# Nanobody variants against human Alsin

The target was human Alsin (ALS2): GYIASLHELATTERRFYSKLSDIKSQILRPLLSLENLGTTTTVQLLQEVASRFSKLCYLIGQHGASLSSFLHGVKEARSLVILKHSSLFLDSYTEYCTSITNFLVMGGFQLLAKPAIDFLNKNQELLQDLSEVNDENTQLMEILNTLFFLPIRRLHNYAKVLLKLATCFEVASPEYQKLQDSSSCYECLALHLGRK

The starting nanobody, numbered sequentially along its chain: QVQLVETGGGLVQPGGSLRLSCTASGFTFTYYAMNWVRQAPGKGLEWLSGIQPPGYSTYYADSVKGRFTISRDNAKNTLYLQMNSLQPDDTAVYFCAKGGRWFDYFSSPDAFDIWGQGTQVTVSS

All structures and binding outcomes described here were predicted by computation, and none was measured.

Step 1. Arg101→Ser, in the binder's CDR3, was predicted to be strongly deleterious. Arg101 had hydrogen-bonded to target Gln47 through its backbone, which serine could in principle also do, yet the mutant could not be placed reliably on the target. That bond alone did not explain the result; the long side chain may have helped to shape the loop. The starting design remained the incumbent.

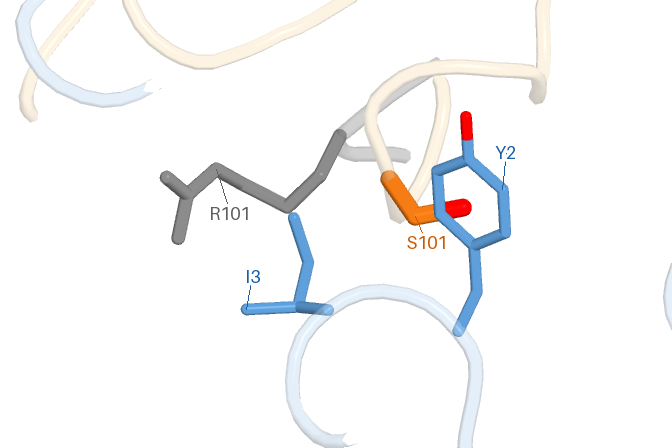
Arg101→Ser with the old binder laid onto the new pose, showing the old side chain in gray, the new one in orange and target Tyr2 and Ile3 in blue. Each close-up shows one of several predicted models, with close polar atoms joined by dashes; the discussion ignores those that don't recur across predictions.

Step 2. Ser107→Tyr, further along CDR3, gave a poorer predicted binder and was dropped. Serine had only grazed target Tyr58, whereas the new ring packed against it, and contacts appeared elsewhere, including a hydrogen bond from binder Tyr105 to target Arg52. However, binder Asp104 lost its salt bridge to target Arg29 and its packing against Lys24, and binder Ser57 lost its hydrogen bond to target Glu48. Accommodating the ring apparently cost more than it returned.

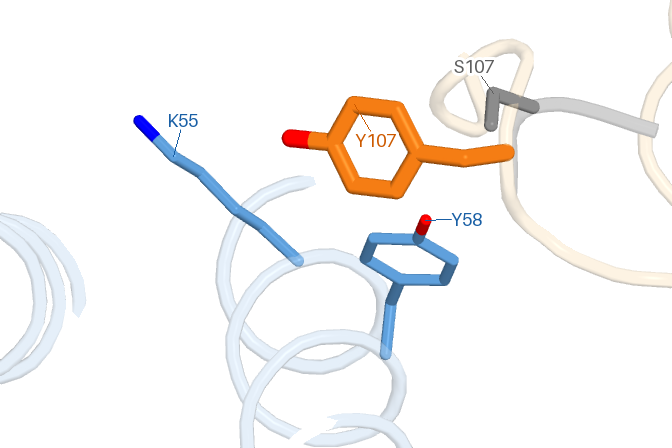
Ser107→Tyr beside target Lys55 and Tyr58.

Step 3. With Phe103→Gln in CDR3, predicted affinity decreased, and the incumbent stood. Phe103 had made a main-chain hydrogen bond to target Ser51, and the glutamine variant had no dependable binding mode. Since that bond did not involve the ring, any contribution from the aromatic side chain was probably indirect, perhaps in supporting the loop.

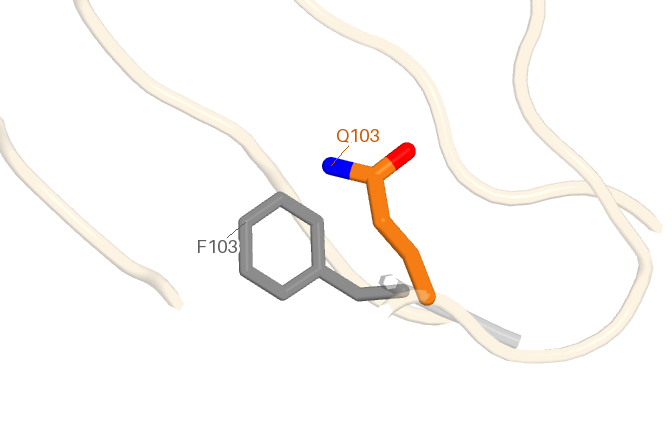
Phe103→Gln with the old binder superposed on the new pose and no target residue near enough to draw.

Step 4. Ser107→Asp was predicted to be slightly beneficial. In place of serine's marginal contact with target Tyr58, the aspartate formed a salt bridge with target Arg29, already a partner of binder Asp104. A short acidic side chain seemed to suit this basic patch better than the bulky tyrosine had. This variant became the incumbent.

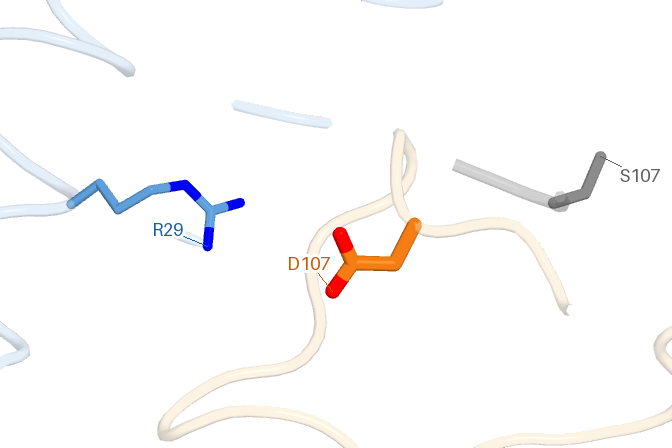
Ser107→Asp and target Arg29, with the old binder overlaid on the new pose.

Step 5. Trp102→Ala, in CDR3, was far inferior by the score and was not kept. In the incumbent, the indole lay against target Arg29, Leu32, Gln47, Ala50 and Ser51, a helical surface offering both nonpolar side chains and the aliphatic parts of polar ones. With alanine, the position of the nanobody became uncertain, presumably because a methyl group could cover little of that surface.

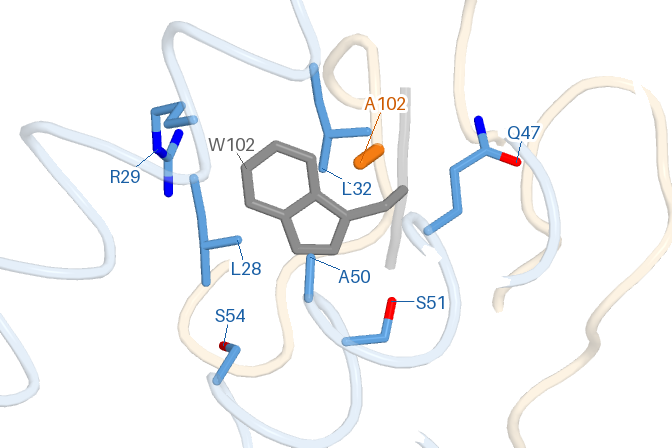
Trp102→Ala among target Arg29, Leu32, Gln47, Ala50 and Ser51.

Step 6. The CDR3 mutation Asp104→Tyr sharply decreased predicted affinity. Aspartate had rested against target Lys24 and formed salt bridges with both Lys24 and Arg29, while the tyrosine variant yielded no convincing complex. The mutation removed a complementary charge and added bulk at the same time, and either could have contributed. Asp104 was retained.

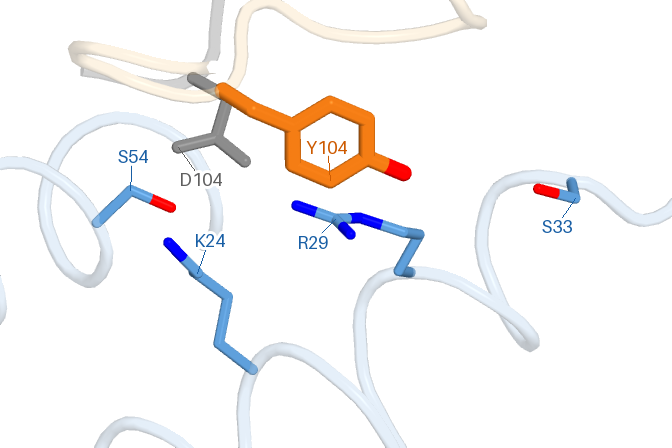
Asp104→Tyr with target Lys24, Arg29, Ser33 and Ser54.

Step 7. The Trp102→His variant was predicted to bind much worse, leaving the incumbent unchanged. Tryptophan's packing around target Leu32 and Ala50 gave way to an unreliable pose. Histidine preserved a flat aromatic ring, but the imidazole was probably too small or too polar to stand in for the indole.

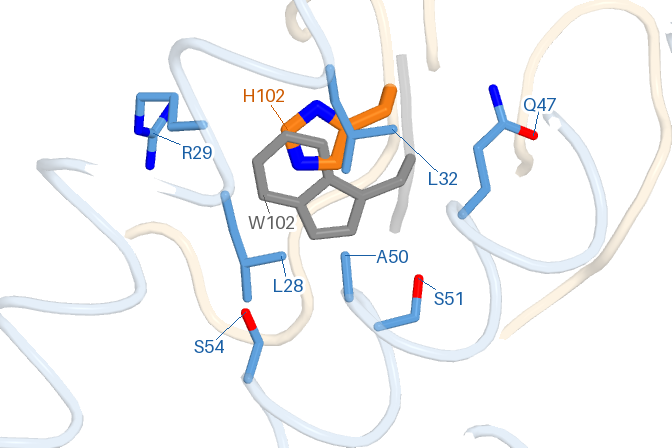
Trp102→His near target Leu28, Arg29, Leu32, Gln47 and Ala50.

Step 8. Trp102→Tyr produced a better predicted binder. Tyrosine kept the packing against target Leu32, Gln47 and Ala50 while giving up that against Arg29 and Ser51. Its neighbours gained contacts: binder Arg101 now lay against target Leu32 and hydrogen-bonded to the backbone of Leu34, and binder Asp104 packed against target Arg29. The phenol may have been large enough to cover the nonpolar patch, yet narrow enough to let the loop settle closer. Tyr102 joined Asp107 in the incumbent.

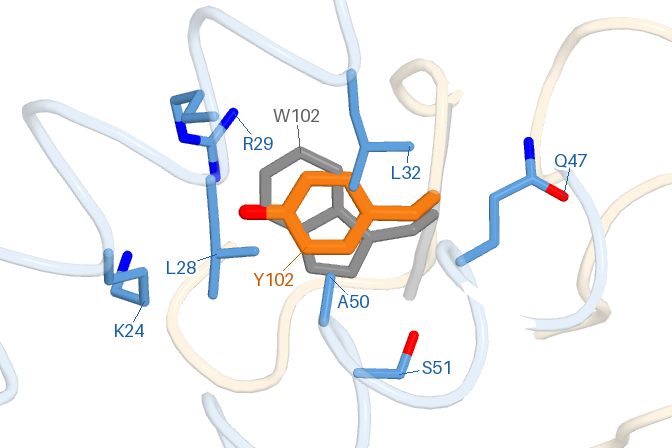
Trp102→Tyr surrounded by target Arg29, Leu32, Gln47, Ala50 and Ser51.

Step 9. Asp104→His was predicted to be severely deleterious and was discarded. The aspartate had both packed and formed salt bridges with target Lys24 and Arg29, and with histidine no trustworthy arrangement emerged. Histidine is smaller than tyrosine but likewise offers no negative charge. Together, the two mutations suggested a need for the carboxylate, although poor tolerance of rings could not be excluded.

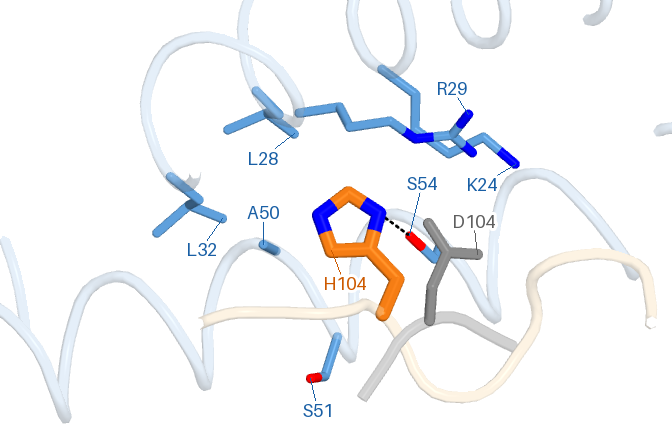
Asp104→His with nearby target residues including Lys24, Arg29 and Leu32.

Step 10. Ser57→Arg, in CDR2, was inferior by the score, so serine stayed. Its hydrogen bond to target Glu48 was replaced by a salt bridge, but the new guanidinium also sat close to the positive charge of target Arg52. Binder Gln52 lost its hydrogen bond to the backbone of target Gln47, and binder Asp104 lost its packing against target Arg29. Repulsion and these disturbances plausibly outweighed the ion pair.

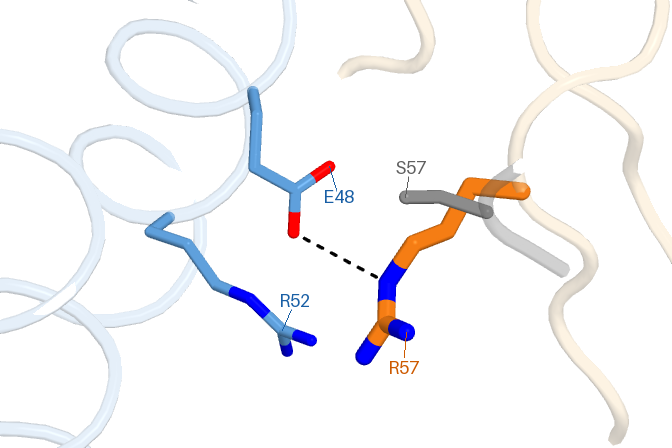
Ser57→Arg with target Glu48 and Arg52.

Step 11. Pro54→Ser, in the binder's CDR2, greatly increased predicted affinity. The residue's own contact offered little explanation, since proline and serine both packed against target Gln44. The gains lay elsewhere: binder Pro53 met target Gln47, binder Tyr56 packed against target Glu48, and binder Arg101 added a hydrogen bond to the backbone of target Ser33. Consecutive prolines restrict a backbone considerably, so replacing the second may have let CDR2 fit the helix more closely. The mutation was carried into the incumbent.

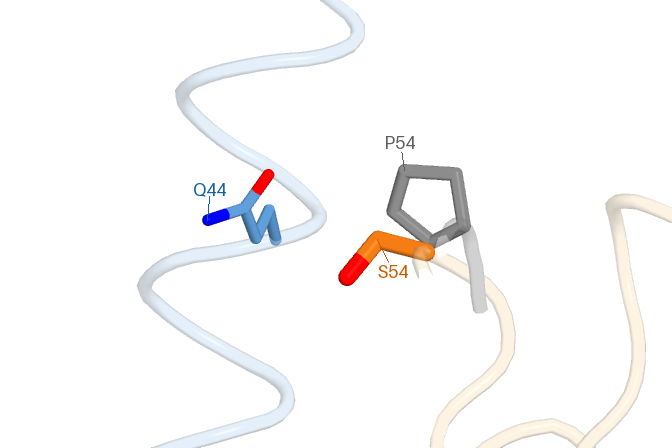
Pro54→Ser next to target Gln44.

Step 12. Tyr102→Leu made a far poorer predicted binder and was rejected. Tyrosine had covered target Leu32, Gln47 and Ala50, whereas the leucine variant found no well-defined position. Hydrophobicity alone therefore seemed insufficient. Taken with alanine, histidine and tryptophan, the result pointed to a need for a large, flat ring with enough reach to span the patch.

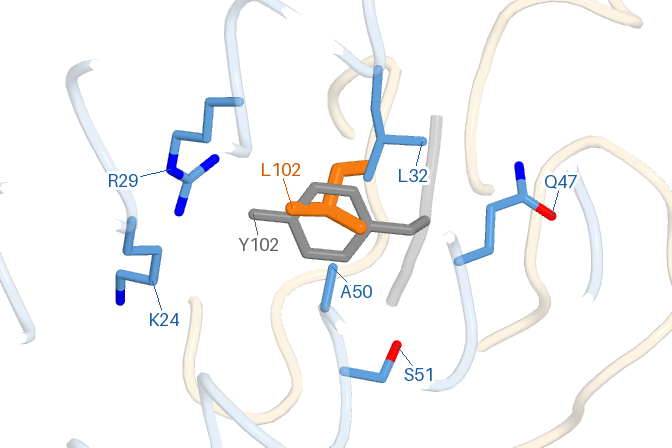
Tyr102→Leu amid target Lys24, Arg29, Leu32, Gln47, Ala50 and Ser51.

Step 13. Predicted affinity decreased steeply with Gln52→Lys in CDR2, and the incumbent held. Glutamine had hydrogen-bonded to the backbone of target Gln47 and to Glu48 and Ser51, besides packing against Glu48. The lysine variant could not be modelled on the target with confidence, despite that nearby acid. An amide both donates and accepts hydrogen bonds, whereas lysine's ammonium group only donates, so it probably could not reproduce the network.

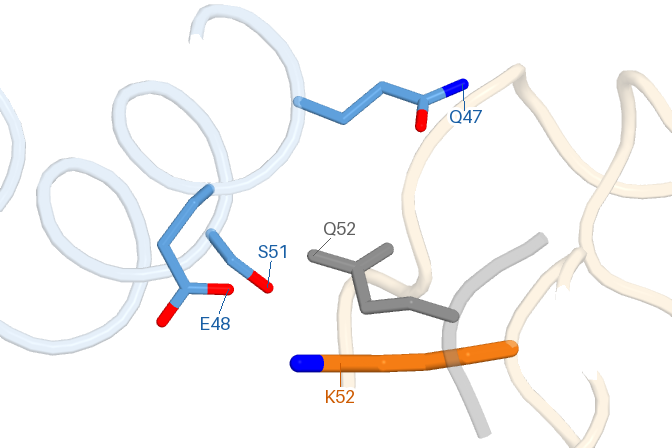
Gln52→Lys with target Gln47, Glu48 and Ser51.

Step 14. Ser57→Arg, now made in the binder carrying Ser54, was predicted to bind far worse and was not adopted. Arginine again exchanged serine's hydrogen bond for a salt bridge with target Glu48, close to the like charge of target Arg52. Binder Ser54 gained a hydrogen bond to target Gln44, and binder Tyr56 bonded to the backbone of Gln44 and Glu48 but no longer packed against Glu48. Binder Gln52 lost its bonds to both the target's Gln47 backbone and Glu48, and this deeper disruption may explain the larger penalty than in step 10.

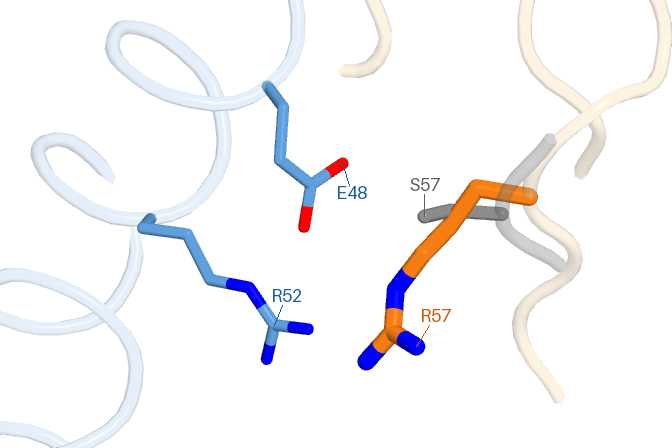
Ser57→Arg in the Ser54 binder, alongside target Glu48 and Arg52.

The best design of the series combined Pro54→Ser, Trp102→Tyr and Ser107→Asp. It was predicted to bind far better than the start, with a confidently modelled interface.

Its sequence: QVQLVETGGGLVQPGGSLRLSCTASGFTFTYYAMNWVRQAPGKGLEWLSGIQPSGYSTYYADSVKGRFTISRDNAKNTLYLQMNSLQPDDTAVYFCAKGGRYFDYFDSPDAFDIWGQGTQVTVSS

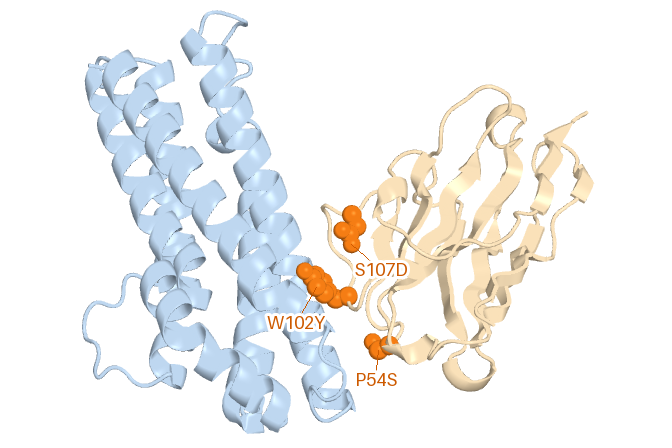
The whole final complex, with the target in pale blue, the binder in pale orange and the mutated side chains Ser54, Tyr102 and Asp107 as orange spheres.

In CDR3, the predictions favored a large aromatic residue at binder position 102, with tyrosine ahead of tryptophan, against target Leu32, Gln47 and Ala50. They also favored aspartate at 104, facing target Lys24 and Arg29, and more modestly at 107, facing Arg29. Binder Arg101 and Phe103 were each preferred to the one alternative tried; both made backbone hydrogen bonds to the target helix, and Arg101 also reached target Ser33 and Leu34. Binder Tyr105 and Phe106 supplied further packing around target Ser54, although neither was varied.

In CDR2, the predictions favored neutral polar side chains: glutamine at 52 for its hydrogen bonds to target Gln47, Glu48 and Ser51, serine at 57 for Glu48, and serine over proline at 54. They argued against a positive charge at binder positions 52 or 57, a small or aliphatic residue at 102, loss of the acid at 104 and a bulky ring at 107. On this surface, a new contact did not improve predicted binding when it came at the expense of the polar interactions of binder Gln52 or Asp104.